User: The target is cerato-platanin from Polyporales.

Target sequence: MHFSIGLRTAALLAALPASLAAQYHLSVSYDSVYDNYDSSVNTVACSSKLRSMGFDTLGSIPTFPNIGGAMLVSKSGSDNCGTCWKLEYNNRTVAVLVIDSTDDGFNISKDAYIKLDSMSTGRLEASATEVSVSDCGL

Starting binder: NEELEKLIKELEELIKEYEEIMELLMKYFKEAMSAKDQEGLDANRQETKAVMEEFEAEYQELVKQIEAAQ

Predicted complex (target, then binder):
């Protein structure tokens, strides 16, 4: 009737990994300005962070075009600049690098957006979890 | 083993406390978002990160002690 200590320990250790990360529920929209390979990083709020990492165009970012703006970026010096976020909608996911501000949720490249919803002209509600920058090629 | 059982109970309590705190933080996040309260969003984000970091440190310490007690 009672589970052994070894079985309880294994279950606890197995259940804990990334599933305990903070999961936000936010809107996601798209903007094709983030699909422009040659666009200067000076056009986005996180330009100083991106230049410090050695990037001068959006296309030079390793995870391009999986990039976008987030409402969590309040200003150009935000600590949220250069963070990587996994967005999930209907069991589809995309990891995007935060390079810009936006008024609500996330506003990502069209190419990144269609990985979540291949037929949308609107806005969707997704879950968002911060992940390692390595998931964004860094 | 009495020490092992104590450590496992401490881990279970830690996880439960963390889940309760995170639930409140997500509730407050939604409230700040609805109110367009940027200062509230920034504060919530910082507190969420602090709670996650504190939990990770406490979790890793308990796991080390459990492994040593096995």
């Amino acid at each position: 009737m009672h589970f052994s200590i070894g079985l309880r320990t294994a279950a606890l250790l197995a259940a804990l990994p990334a599933s305990l990360a903070a999961q936000y529920h936010l809107s996601v929209s798209y903007d094709s300005v983030y699909d422009n390979y040659d666009s200067s990083v000076n056009t986005v709020a996180c330009s100083s962070k991106l230049r410090s990492m050695g990037f001068d165009t959006l296309g030079s970012i390793p995870t391009f075009p999986n990039i976008g703006g987030a409402m969590l970026v309040s200003k150009s010096g935000s600590d949220n600049c250069g963070t990587c976020w996994k967005l999930e909608y209907n069991n589809r996911t995309v990891a995007v690098l935060v390079i810009d501000s936006t008024d609500d949720g996330f506003n990502i490249s069209k190419d990144a957006y269609i990985k979540l919803d291949s037929m949308s002209t609107g806005r969707l509600e997704a879950s968002a979890t911060e992940v390692s920058v390595s998931d964004c090629g860094l | 083993n009495e020490e092992l059982e104590k450590l496992i109970k401490e881990l279970e309590e830690l996880i439960k406390e963390y889940e309760e705190i995170m639930e409140l933080l997500m509730k407050y996040f939604k409230e700040a978002m609805s109110a367009k309260d940027q200062e509230g969003l920034d504060a919530n984000r910082q507190e969420t990160k602090a709670v996650m970091e504190e939990f990770e440190a406490e979790y890793q310490e308990l796991v080390k002690q459990i492994e040593a007690a096995q």

All structures and binding outcomes here are computed predictions, not measurements.

Would F29->H + M33->S + Q38->E make the binder better? F29 lies against target Y24, L26 and L72, M33 against L26 and M71, and Q38 hydrogen-bonds to the target's M71 backbone.

Model: Probably not; it looks far worse, with no reliable pose. Putting polar groups against this hydrophobic patch may be the cost, though no mutation is isolated.

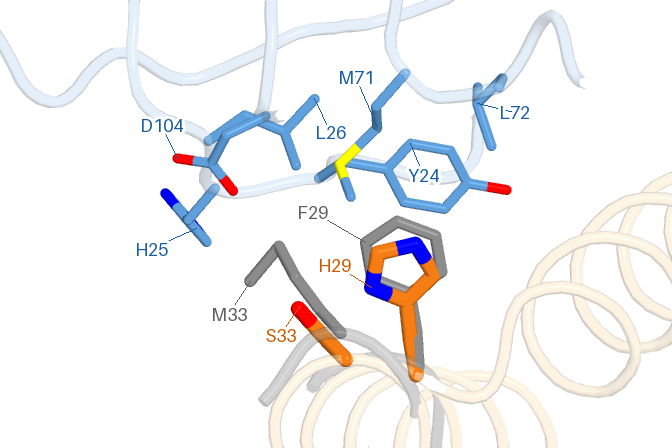
F29->H and M33->S near target Y24, L26 and M71, with old side chains gray, new ones orange and target residues blue. Dashes in these pictures mark polar contacts in a single prediction; the text follows the consensus of the predictions, so the two can differ.

User: Rate I8->L + E12->Y + M22->F as positive, negative or null for affinity. In the first helix, I8 touches target I5, E12 pairs with target R8, and M22 meets target A22.

Model: Strongly negative, most likely. The binder cannot be placed confidently, so the cause is unclear.

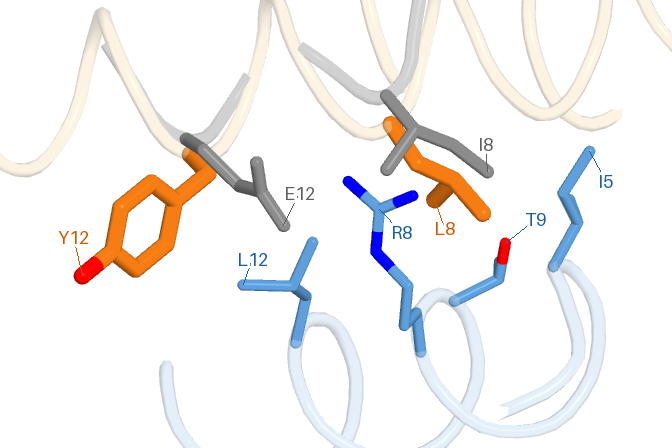
I8->L and E12->Y near target I5, R8 and L12.

User: Could K9->D tighten the hold? K9 only grazes target R8.

Model: No, a looser hold is predicted, with an uncertain pose. Aspartate favors helices less than lysine does, which may outweigh any attraction to the arginine.

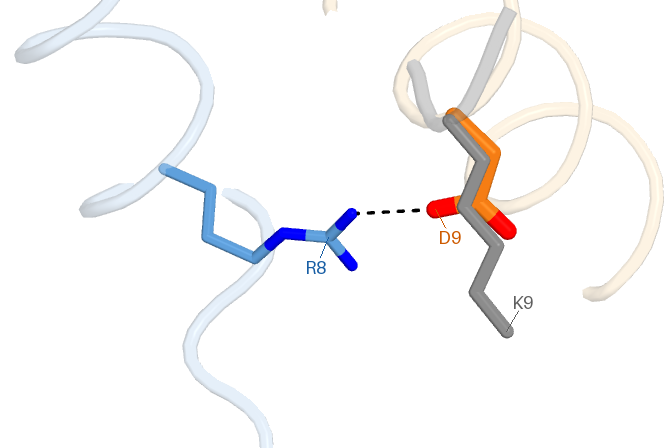
K9->D beside target R8.

User: Would I regret ordering E5->D + E12->D + Y18->F? E5 touches target I5, E12 pairs with target R8, and Y18 hydrogen-bonds to the target's L20 backbone.

Model: Probably; predicted binding gets much worse, and no dependable pose emerges. Phenylalanine lacks the bonding hydroxyl, and two aspartates could weaken the helix.

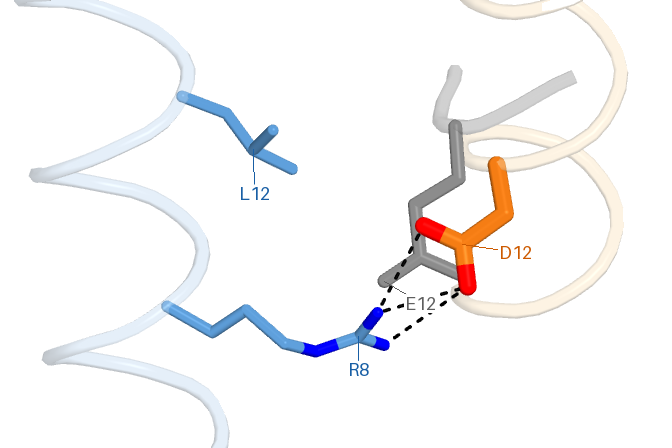
E12->D beside target R8 and L12.

User: Would E12->D + L41->F + F55->Y improve it? Besides E12's salt bridge, second-helix L41 brushes target M71 and F55 rests on target L20.

Model: Probably not; it looks worse. With the pose in doubt, blame cannot be assigned.

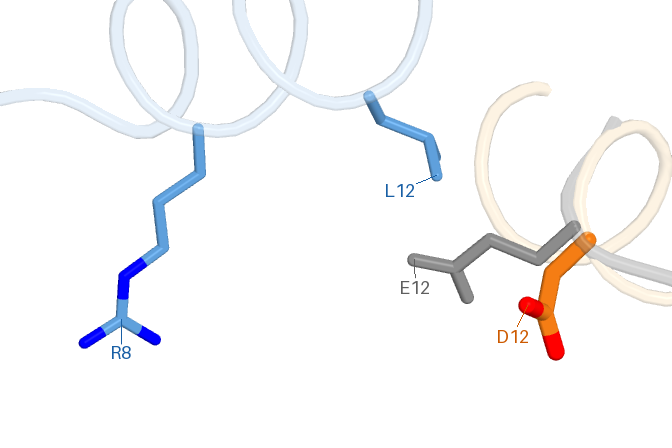
E12->D near target R8 and L12.

User: How do you rate E5->Y + M52->Q + Y59->R? They currently touch target I5, A21 and A22, and L13 and L16, respectively.

Model: Strongly negative, most likely, with no trustworthy placement. Glutamine and arginine may be poorer partners for those alanines and leucines.

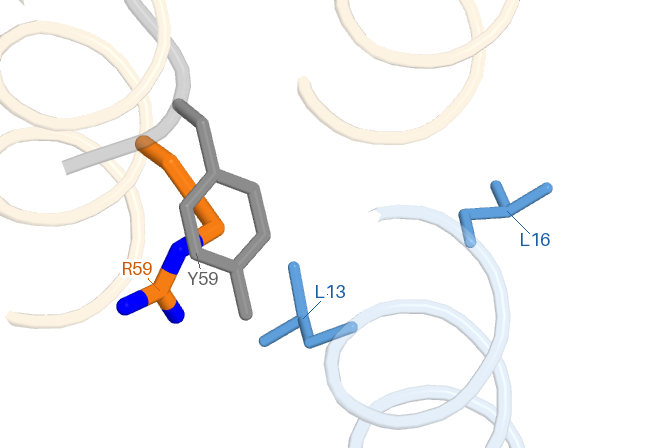
Y59->R near target L13 and L16.

User: Could L41->D give a tighter hold? The leucine makes only slight contact with target M71.

Model: No, the modelled hold is far looser and the pose unresolved. Position 41 probably faces a greasy surface, where shielding a charge from water is costly.

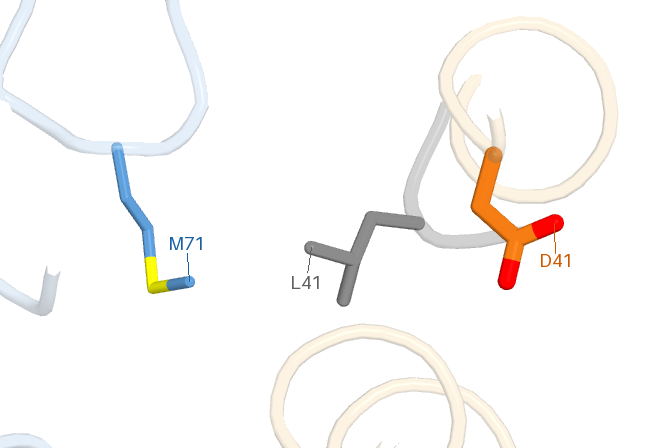
L41->D beside target M71.

User: Is M33->I something I'd regret? M33 nestles against target L26 and M71.

Model: Probably; computed binding drops sharply, leaving no convincing pose. Both residues are hydrophobic, so shape may matter: isoleucine branches near the backbone and reaches less far.

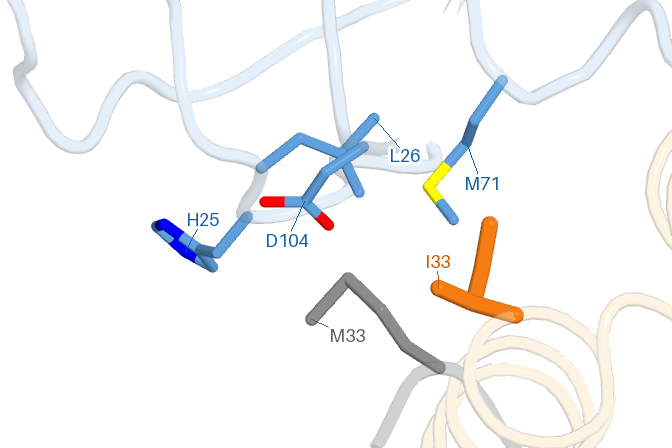
M33->I near target L26 and M71.

User: Would M33->Y + E39->D + L41->W make it better? M33 and L41 flank target M71, while E39 has no lasting contact.

Model: Probably, yes, and this becomes the running best. Y33 keeps methionine's packing and adds hydrogen bonds to target D104 and the S27 and G105 backbones. W41 covers target Y24, L26, M71 and L72, although binder F29 loses some packing, and D39 skims target S74. The aromatics plausibly fill this patch better, but the credit belongs to the set.

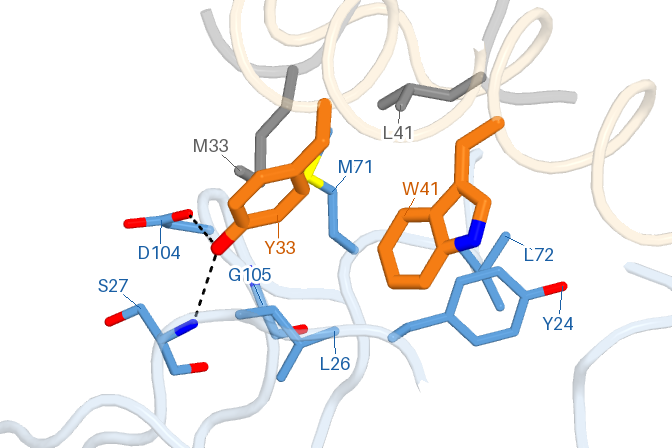
M33->Y and L41->W among target Y24, L26, M71, L72 and D104.

User: Rate E12->V on that background. E12 has the salt bridge to target R8 and leans on target L12.

Model: Positive, most likely, so it joins the running best. V12 has no persistent target contact, but the pose shifts and binder F29 regains target L26 and L72. The benefit seems indirect, and losing that salt bridge is unlikely by itself to explain the earlier setbacks.

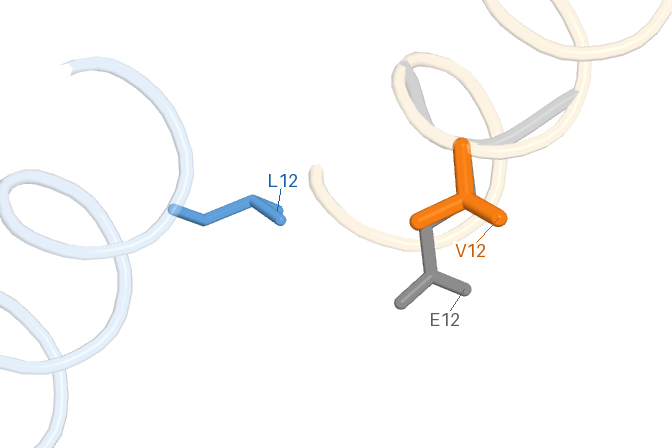
E12->V beside target L12.

User: Could I8->E + M26->V + D42->E tighten the hold? I8 grazes target T9, M26 rests on target A22 and Y24, and D42 skims target M71, L72 and S74.

Model: No, a much looser hold is expected. E8 bonds to target R8 and T9, and E42 to target N80, but V26 loses contact and binder F29 slips off target L26 and L72. The new polar bonds apparently cannot repay the lost packing.

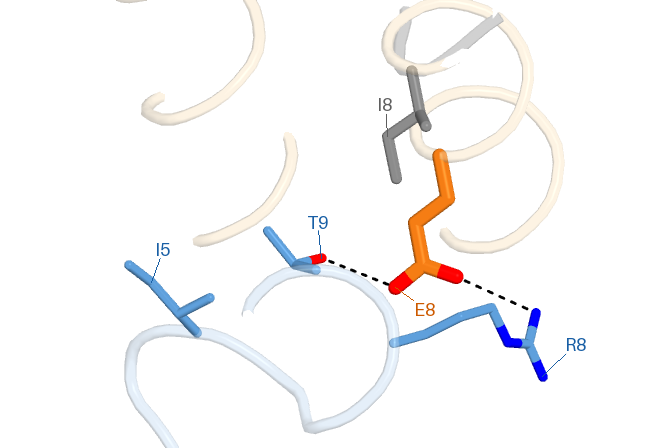
I8->E near target I5, R8 and T9.

User: Would I regret I15->H + Y33->M + M52->W? I15 touches target L20, Y33 packs and bonds around target L26, M71 and D104, and M52 meets target A22.

Model: Probably; predicted binding is far worse, without a credible pose. Methionine forfeits tyrosine's hydrogen bonding, though the other mutations may also hurt.

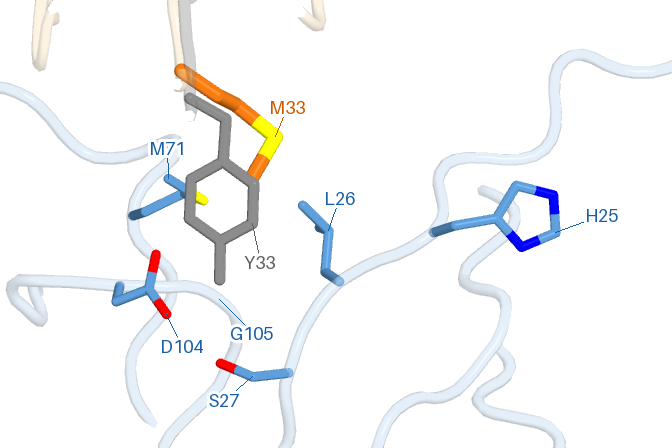
Y33->M near target L26, M71 and D104.

User: Would Y33->W + Q46->E + M52->Q help? Y33 and M52 sit as before, and Q46 hydrogen-bonds to target D79.

Model: Probably not; it looks far worse, and the placement is unreliable. Tryptophan lacks the hydroxyl, and glutamate could repel target D79.

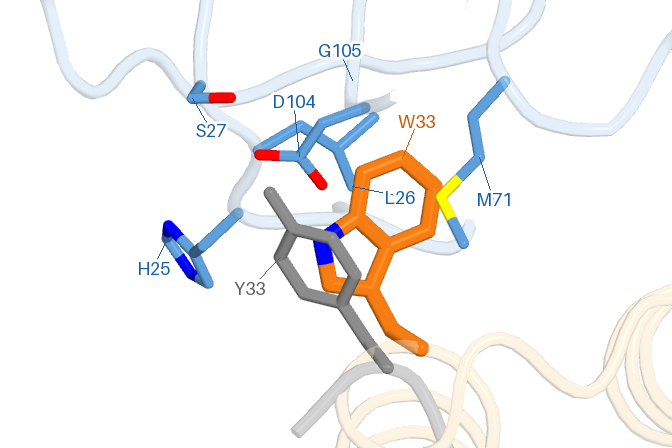
Y33->W near target L26, M71 and D104.

User: How does I8->V rate? I8 hardly reaches target T9.

Model: Negative, most likely. V8 loses contact, the pose moves, and binder Q46 and K49 release target D79. The local contacts don't explain such distant effects.

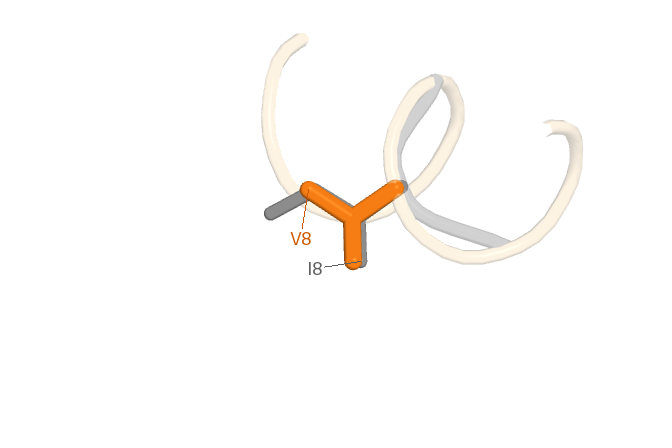
I8->V, with no target residue close enough to draw.

User: Could Q38->A + D42->V + T48->I strengthen the hold? All touch lightly: Q38 at target S74, D42 around target L72, and T48 at target A22 and Y24.

Model: No, the predicted hold is looser. A38 settles on target M71, V42 on L72, and I48 on A22 and Y24, but binder F29 again loses target L26 and L72. The added packing may displace existing packing.

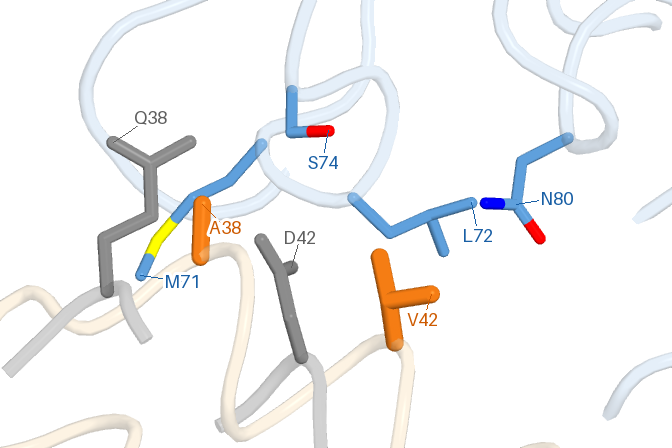
D42->V and Q38->A near target M71, L72 and S74.

User: Would I regret L4->M + Y59->R + I66->A? L4 and I66 graze target I5 and T9, and Y59 lies on target L13 and L16.

Model: Probably; modelled binding gets worse. R59 bonds to the target's L13 and A14 backbones and keeps L16, M4 brushes target G6, and A66 touches nothing consistently. The shifted pose costs binder M26 and F29 some packing, which may outweigh those bonds.

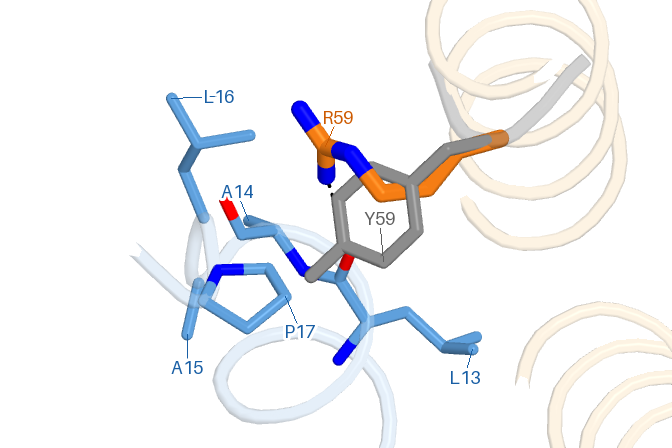
Y59->R near target L13, A14 and L16.

User: Would Q38->R + W41->M + R45->H make it better? Q38 skims target S74, and W41 holds target M71. R45 bonds to target Y24 and N80, pairs with E130, and touches L72 and W85.

Model: Probably, yes; this is the new running best. R38 hydrogen-bonds to the target's M71, V73 and T102 backbones. M41 fits against target M71 and L72, while H45 bonds to target Y24 and E130 and packs against Y24 and W85. Binder D42 gains bonds to target S74 and N80. Arginine's several donors likely suit the loop carbonyls, though the three contributions are inseparable.

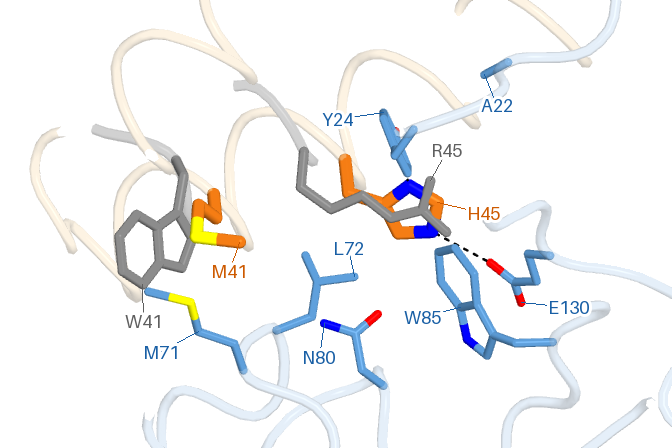
R45->H and W41->M among target Y24, M71, L72, W85 and E130.

User: Rate R38->K + Q46->K + T48->I. R38 has those backbone bonds, Q46 bonds to target N80, and T48 grazes target A22 and Y24.

Model: Null, most likely, so the running best stands. K38 keeps its packing but bonds only to target T102. K46 forms a salt bridge with target D79, and I48 rests on target Y24. Gains and losses may cancel.

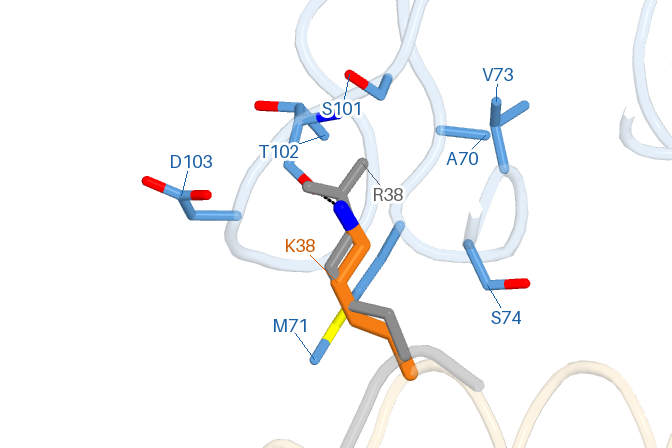
R38->K near target M71, V73, S74 and T102.

User: Which design is best overall, and what does this target want?

Model: The best carries E12->V + M33->Y + Q38->R + E39->D + L41->M + R45->H. It is predicted to bind far better than the start, with a confidently modelled interface.

Final binder: NEELEKLIKELVELIKEYEEIMELLMKYFKEAYSAKDRDGMDANHQETKAVMEEFEAEYQELVKQIEAAQ

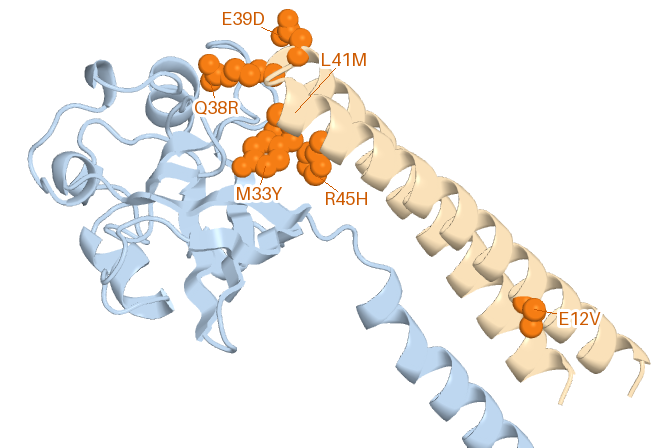
The final complex, with the target pale blue, the binder pale orange and mutated side chains as orange spheres.

The predictions favor hydrophobic coverage of target Y24, L26, M71 and L72 by binder M26, F29, Y33 and M41. Position 33 suits a ring with a hydroxyl that reaches target D104, and position 41 suits a sizeable nonpolar side chain. Binder Y18, M22, M52, F55 and Y59 extend the packing along target L13 and L20 through A22.

Around that core, they favor polar partners: a long, positive donor at binder 38 for the target's loop backbone, aspartates at 39 and 42 for target S74 and nearby polar residues, histidine at 45 for target Y24 and E130, and lysine at 49 for target E130. Most of these preferences come from grouped mutations or retained contacts. At binder 12, valine fares better than the salt-bridging glutamate.

The predictions argue against aspartate at binder 9 or 41, isoleucine at 33, valine at 8, and new contacts that come at the expense of core packing.